Researcher: The target is a DUF1285 domain-containing protein from Leptospira.

Target sequence: MSDPRKFDSEIIIDAHDRWIFRETEITQEDILKYFRANLHQNEKGVYIENVFGELRENGYLTLNGYPCHITKVISDNSELKFYANDGKIFPFSTIAIYQTDNGNLIGINPIQDKIKYRFNWNAATDFAEFFVEEGEKSFLKVGNLHMEIPIYSETIEVPLPKDYI

Starting binder: MSEKFREELEKLAEEYANKDDIDPEEFLKDLEKLAKRFANDPETAEAMAPDPTAILVAIQELREERQ

Co-folded model of the target and the binder:
Amino acid sequence: MSDPRKFDSEIIIDAHDRWIFRETEITQEDILKYFRANLHQNEKGVYIENVFGELRENGYLTLNGYPCHITKVISDNSELKFYANDGKIFPFSTIAIYQTDNGNLIGINPIQDKIKYRFNWNAATDFAEFFVEEGEKSFLKVGNLHMEIPIYSETIEVPLPKDYI
Amino acid sequence: MSEKFREELEKLAEEYANKDDIDPEEFLKDLEKLAKRFANDPETAEAMAPDPTAILVAIQELREERQ
């Protein structure tokens, strides 16, 4: 896959997960769902690919927050499934779940680990129902799972590639 | 961008701004058709670098003005 034709999409995802294009917040959910579904990554960063016919218009984003959210958690046949606002559904085996130092719940797809997911309130509430307190610790207990949720302490930010600044 | 292409593009954006829901994939198909209509015109060929992201955001702004 070739590098994006446009080096900077001019989209910034801020610390509150707002999508900002040229100082305009993108708020229409249909548009956001489309953009989230068309996020890609490579070794240089995260970019959007707009494909229309034989044409492609790509551009890198600046990520200072989470581009995507987990919006629902369901137990199906003793397996947790995580629903995201990019249209993806992650079985527990395909997504790494963490809590951050400031108490957020997040999901990381190891195949596209620069594109991270913050749990929204609804998903966090759903997920909490599968935890049990055992002594001073809290454990995820679903089917044969019995584990603590690990801490994620690394950065979440993804800057524009240096060559494209 | 030629004035005629810009007028057609603005008309397409207004059309999508008036819909109940925005379907970005349908918009991109319509944008492709429009671009093809103007692709063989020397006056419009260099103006055929639309920014789909910018146009989708413009559609949002038009919808918000209606609310």
């Amino acid at each position: 896959m070739s590098d994006p034709r446009k080096f900077d999409s001019e989209i910034i995802i801020d610390a509150h997960d707002r999508w900002i294009f040229r100082e305009t917040e993108i708020t229409q959910e249909d548009i956001l769902k489309y953009f989230r579904a068309n996020l890609h990554q490579n070794e240089k960063g995260v970019y959007i690919e707009n494909v229309f016919g034989e044409l492609r218009e790509n551009g890198y984003l600046t990520l200072n927050g989470y581009p995507c959210h987990i919006t629902k958690v369901i137990s199906d046949n003793s397996e947790l499934k995580f629903y995201a606002n990019d249209g993806k559904i992650f079985p527990f085996s395909t997504i790494a779940i963490y809590q951050t130092d400031n108490g957020n719940l997040i999901g990381i797809n190891p195949i596209q680990d620069k594109i991270k997911y913050r749990f929204n309130w609804n998903a966090a509430t759903d997920f909490a129902e599968f935890f049990v307190e055992e002594g001073e610790k809290s454990f995820l207990k679903v089917g044969n799972l019995h584990m603590e949720i690990p801490i994620y302490s690394e950065t979440i930010e993804v800057p524009l590639p240096k060559d494209y600044i | 961008m030629s004035e005629k292409f810009r007028e057609e593009l603005e008309k397409l954006a207004e059309e999508y701004a008036n819909k109940d829901d925005i379907d970005p994939e349908e918009f991109l198909k319509d944008l492709e058709k429009l671009a093809k209509r103007f692709a063989n015109d020397p006056e419009t060929a260099e103006a055929m670098a639309p920014d789909p992201t910018a146009i989708l955001v413009a559609i949002q702004e038009l919808r918000e003005e209606r609310q």

Modeller: All structures and binding outcomes here are computed, not measured in an assay.

Researcher: Is it correct to say that P52A+T53E+V57A outperforms the starting binder?

Modeller: No, it is predicted to underperform badly, with no reliable pose. In the parent sequence, P52 contacts target N50, F52 and E57, T53 meets target I11, F21 and F35, and V57 meets target F21, T24 and I26. Shrinking two side chains and putting charge against hydrophobic residues probably undermines this packing.

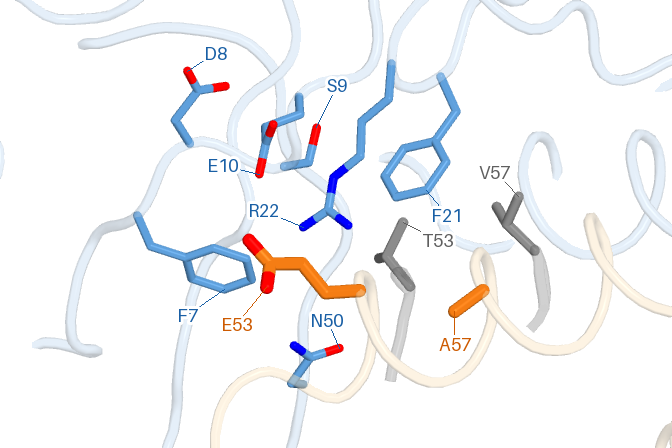
T53E and V57A near target F21 and N50, with old side chains gray, new ones orange and target residues blue. In every panel, a dashed line is a polar contact in that particular model; some don't hold up in repeat predictions, and the text doesn't count them.

Researcher: Is I22V+P24V+R63M worth trying?

Modeller: Probably, yes. A binding gain is predicted, and this becomes the parent sequence. V22 keeps the backbone hydrogen bond to target D30, V24 adds target I31 to the Y34 contact, and M63 replaces a hydrogen bond to target Q28 with packing. Extra nonpolar contact may help, though binder L56 loses target Y34.

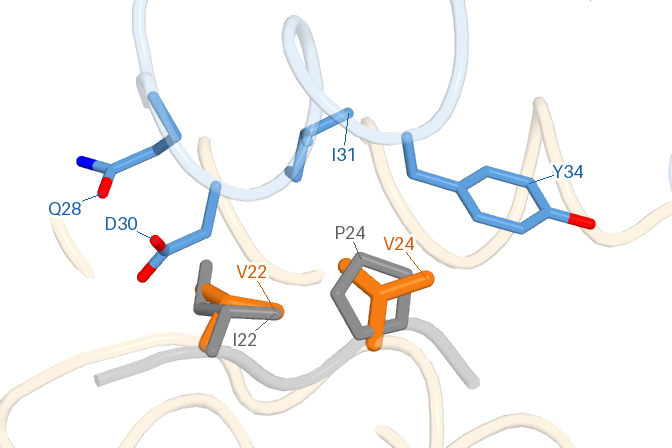
I22V and P24V beside target D30, I31 and Y34.

Researcher: What does T53I do to complex formation?

Modeller: It is predicted to leave it about unchanged, so the parent sequence stays. Isoleucine still contacts target I11, F21 and F35 but cannot hydrogen-bond to target N50. A better hydrophobic match may offset that loss.

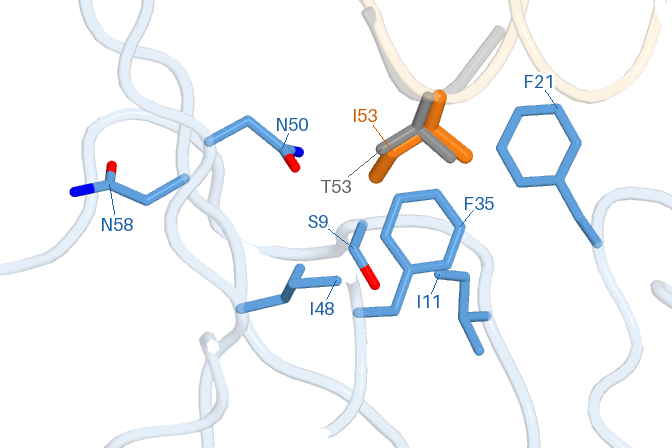
T53I among target I11, F21, F35 and N50.

Researcher: Is D21N+P50H+Q60A a stronger or weaker binder?

Modeller: Much weaker in the prediction, with no dependable placement. N21 removes a like charge near target D30, but H50 replaces a proline lying against target F52. Alanine also cannot make Q60's hydrogen bonds to the target backbone at E25, T27 and Q28, a plausible cost.

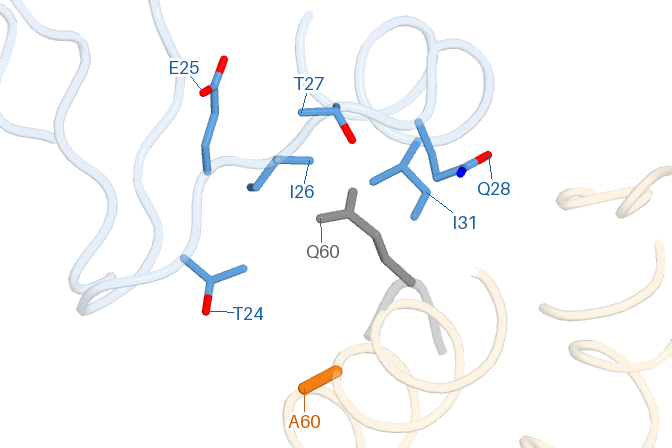
Q60A near target E25, T27 and Q28, overlaid on the parent's pose.

Researcher: Is binding worse or better with A49S+P50E+P52K?

Modeller: Far worse, as modelled. S49 reaches target L55, E50 forms a salt bridge with target R5, and K52 hydrogen-bonds to the target V51 backbone. However, both prolines' contacts with target F52 disappear, and their shape and rigidity may matter more.

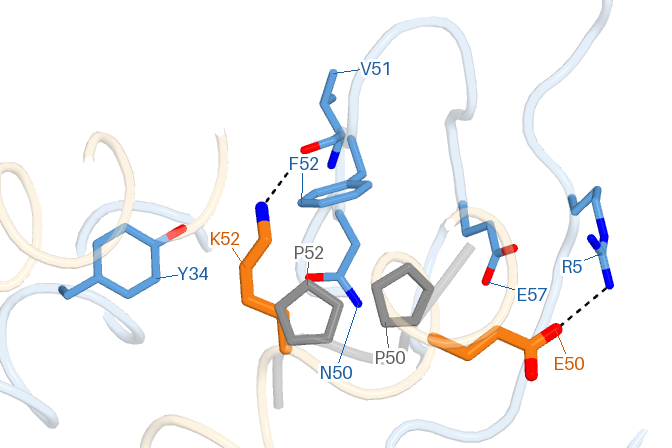
P52K and P50E near target R5, V51 and F52.

Researcher: Does V24A+E25L+E64V outperform the parent sequence?

Modeller: No, it is predicted to fall far short, without a credible pose. E25 and E64 only graze the target, whereas V24 rests on target I31 and Y34. Alanine may be too small there.

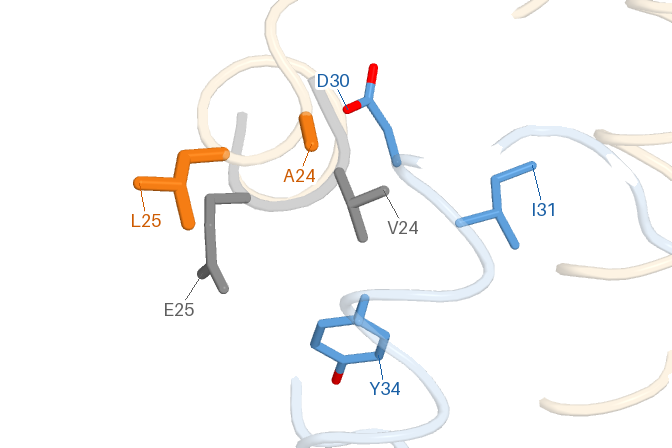
V24A and E25L near target I31 and Y34, overlaid on the parent's pose.

Researcher: What about R37K, is it worthwhile?

Modeller: Not for binding, as no real change is expected. Neither side chain makes lasting target contact, and the charge is conserved. The parent sequence stays.

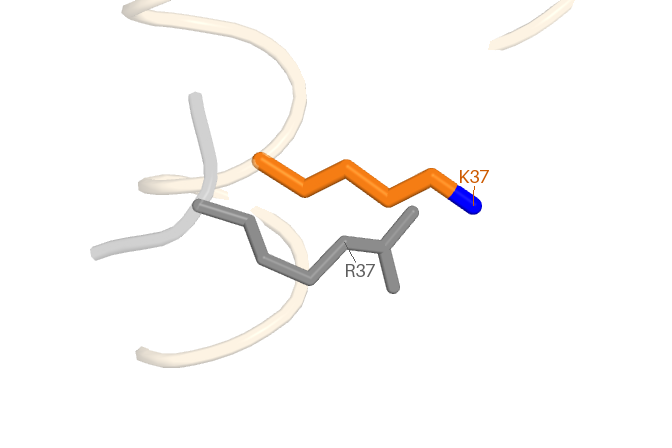
R37K, with no target residue close enough to draw.

Researcher: How does L28K+L56E+V57I affect complex formation?

Modeller: It is predicted to be strongly disfavoured, and the pose is uncertain. Binder L28 lies against target Y34 and F52, and L56 against target I31 and F35. Burying charges there is probably costly, which obscures the effect of the bulkier I57.

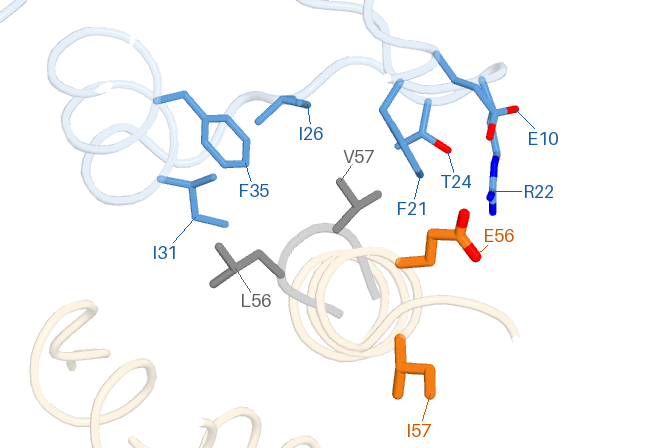
L56E and V57I near target F21, I31 and F35, overlaid on the parent's pose.

Researcher: Stronger or weaker with V22S+D51N+L56M?

Modeller: Far weaker, by prediction, with no trustworthy pose. Serine offers less nonpolar surface than V22 for target I31, asparagine cannot keep D51's salt bridge to target K6, and methionine is floppier than L56. Their effects cannot be separated.

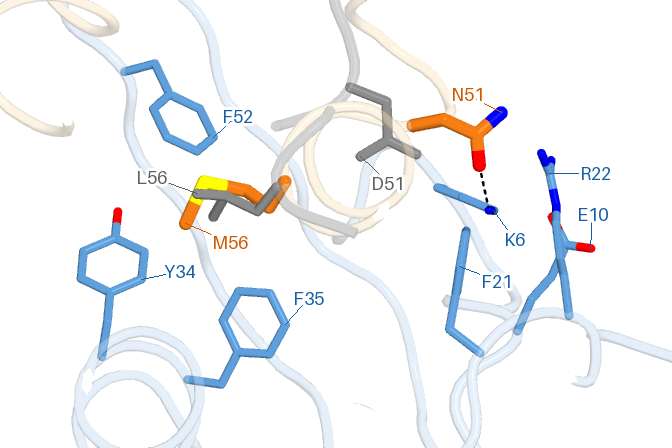
L56M and D51N near target K6, R22 and F35.

Researcher: And is A49F+D51T+L56I worse or better?

Modeller: Predicted binding is much worse. F49 reaches target F52 and L55, T51 trades the salt bridge for contact with target F7, and I56 adds target Y34. Binder P50 loses target F52, but the contacts don't readily explain so large a drop.

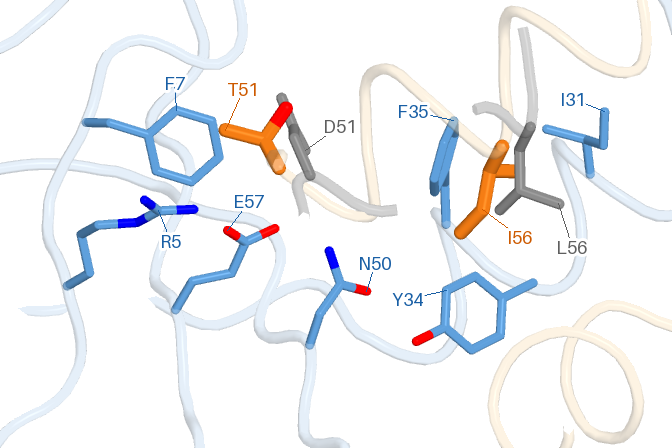
L56I and D51T near target F7, I31, Y34 and F35.

Researcher: Would V24P+A35I+E61Q beat the parent sequence?

Modeller: No, it is predicted to do far worse and has no convincing pose. The starting binder docks with P24, so suspicion also falls on I35, which adds bulk near target L55, and Q61, which alters a hydrogen-bonding partner of target T24.

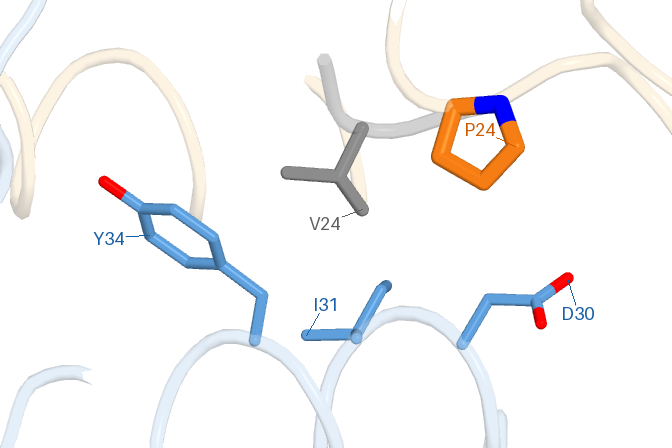
V24P beside target I31 and Y34, overlaid on the parent's pose.

Researcher: Is L31T worth making?

Modeller: Probably not. Binding is predicted to fall sharply, leaving no reliable pose. Binder L31 presses against target F52, and the shorter, polar threonine likely covers that ring poorly or unsettles the binder's second helix.

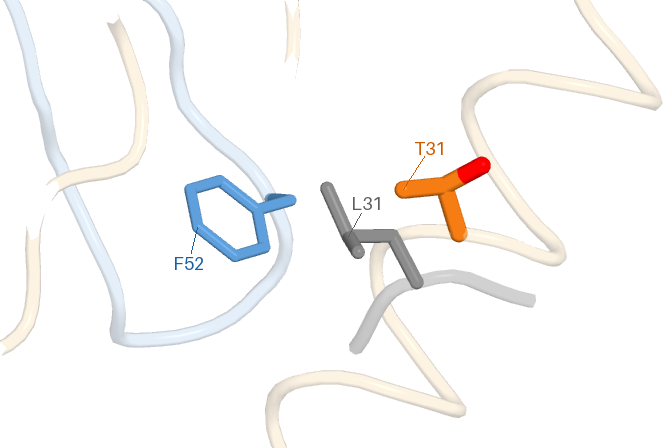
L31T beside target F52, overlaid on the parent's pose.

Researcher: What is the outlook for complex formation with E32A+A45R+T53I?

Modeller: It is predicted to be favoured, making this the parent sequence. A32 keeps target F52 but loses G53, R45 has no persistent target contact, and I53 gives up the target N50 hydrogen bond while reaching S9. T53I alone is about neutral, so the other mutations or the combination probably account for the gain.

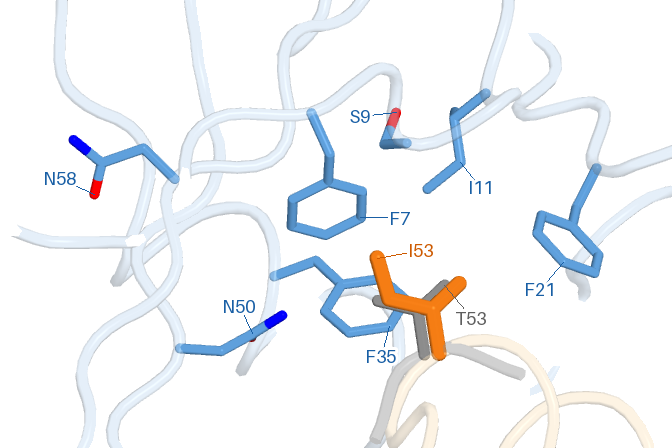
T53I among target S9, I11, F21 and F35.

Researcher: Is V22T+E61V+E64D stronger or weaker?

Modeller: Much weaker, as computed, with no settled pose. T22 brings a hydroxyl toward hydrophobic target I31, V61 cannot make E61's hydrogen bond to target T24, and D64 may be too short for E64's bond to target T27.

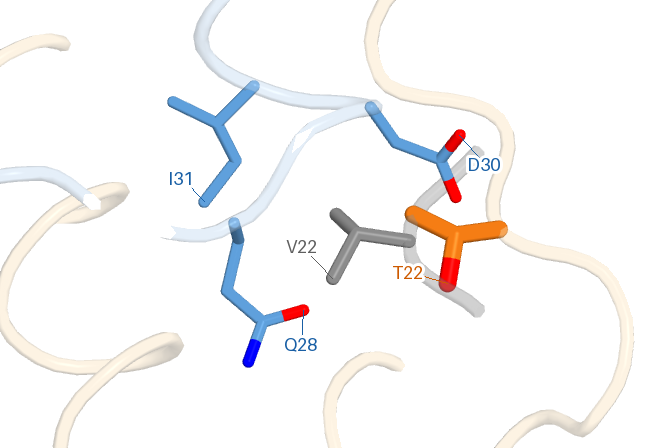
V22T near target Q28, D30 and I31.

Researcher: Does D51S make binding worse or better?

Modeller: Better, by prediction, and it is carried forward. The loop residue gives up a salt bridge, here with target R22, to lie against target F7 and hydrogen-bond to target E57. Binder A49 also gains a backbone hydrogen bond to target R5. A small, uncharged side chain may let the loop seat better, despite lost contacts such as binder P50 with target F52.

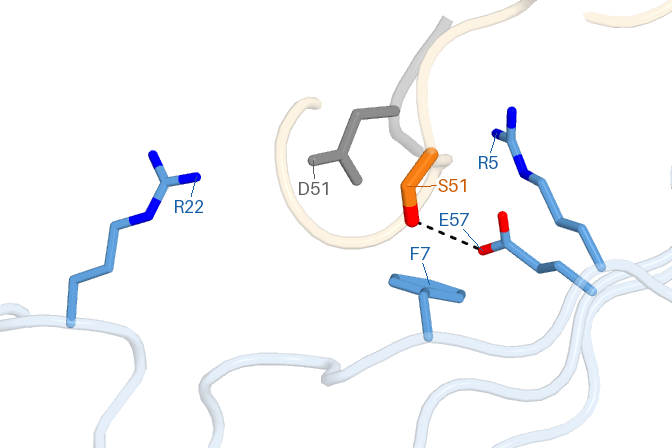
D51S among target R5, F7, R22 and E57.

Researcher: Is it fair to say E25V+A32W+P52F outperforms the parent sequence?

Modeller: No, it is predicted to underperform heavily, with no credible placement. E25 only brushes target Y34, but binder A32 and P52 both touch target F52. Large rings in their place probably crowd it.

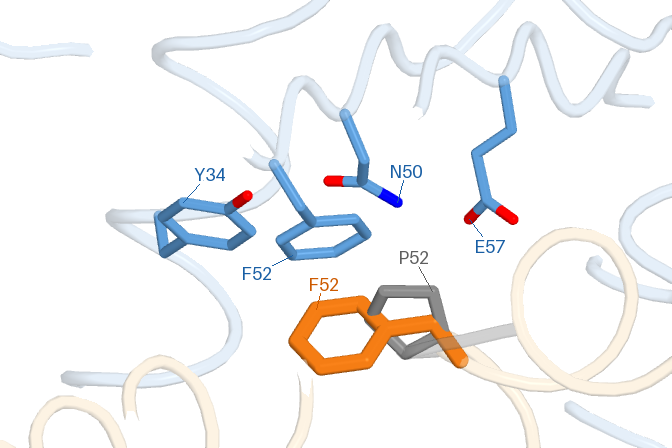
P52F near target Y34, N50 and F52.

Researcher: Is E25Y+A32V+P50A worth a try?

Modeller: Probably not, as a steep fall in binding is predicted. Y25 gains target Y34 and A50 makes little contact, while V32 shifts from target F52 to G53. Binder L28 also loses target F52, V22 loses target I31, and S51 loses its hydrogen bond, suggesting a disturbed fit.

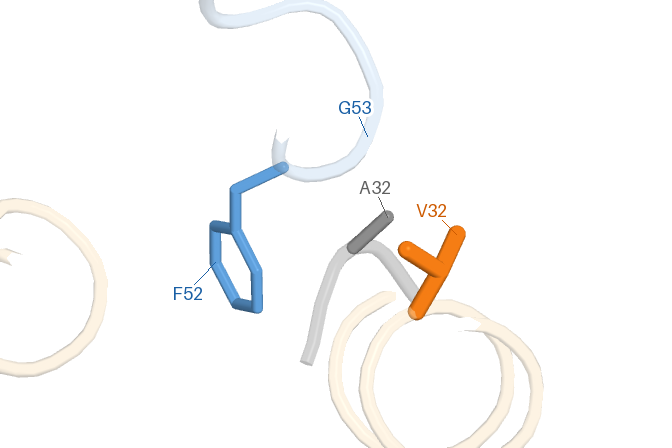
A32V beside target F52 and G53.

Researcher: How does complex formation fare with V22P+A54M+V57I?

Modeller: It is predicted to be heavily disfavoured, with no dependable pose. Proline lacks the backbone NH that V22 may donate to target D30. Binder A54 and V57 already touch target F21, so larger replacements may clash.

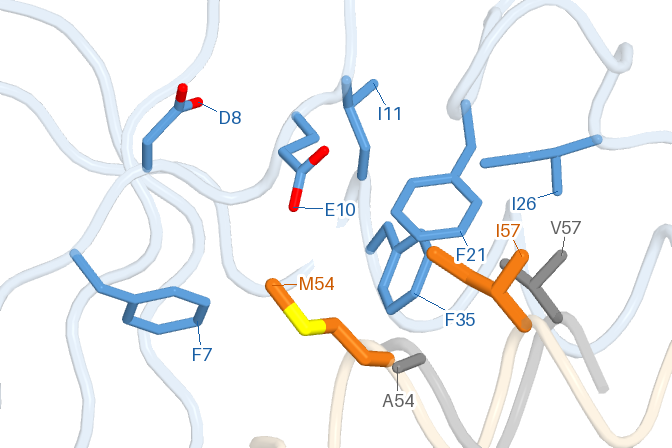
V57I and A54M near target I11, F21 and I26.

Researcher: Which design is best overall, and what does this target want?

Modeller: The best carries I22V+P24V+E32A+A45R+D51S+T53I+R63M. It is predicted to bind far better than the start, with a confidently modelled interface.

Final binder: MSEKFREELEKLAEEYANKDDVDVEEFLKDLAKLAKRFANDPETREAMAPSPIAILVAIQELMEERQ

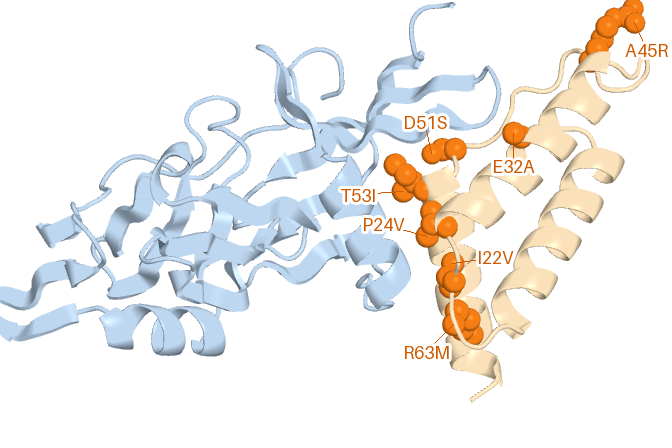
The final complex, with the target pale blue, the binder pale orange and changed side chains as orange spheres.

The predictions favour modest-sized nonpolar side chains on two target patches. Binder L28, L31, A32 and P52 surround target F52, while binder I53, A54, L56 and V57 cover target I11, F21, I26, I31 and F35. Threonine serves about as well at binder position 53, and binder V22 and V24 add cover for target I31.

At the edges, the favoured design hydrogen-bonds through binder Q60 to the target backbone, E61 to target T24, the V22 backbone to target D30, and a small, neutral S51 to target E57.

The predictions argue against charges in the hydrophobic patches, extra bulk at binder positions 32, 52, 54 and 57, and replacing the prolines at 50 and 52, although these lessons come from combined mutations. The clearest single warning is against threonine at binder position 31, where the predictions favour keeping leucine against target F52.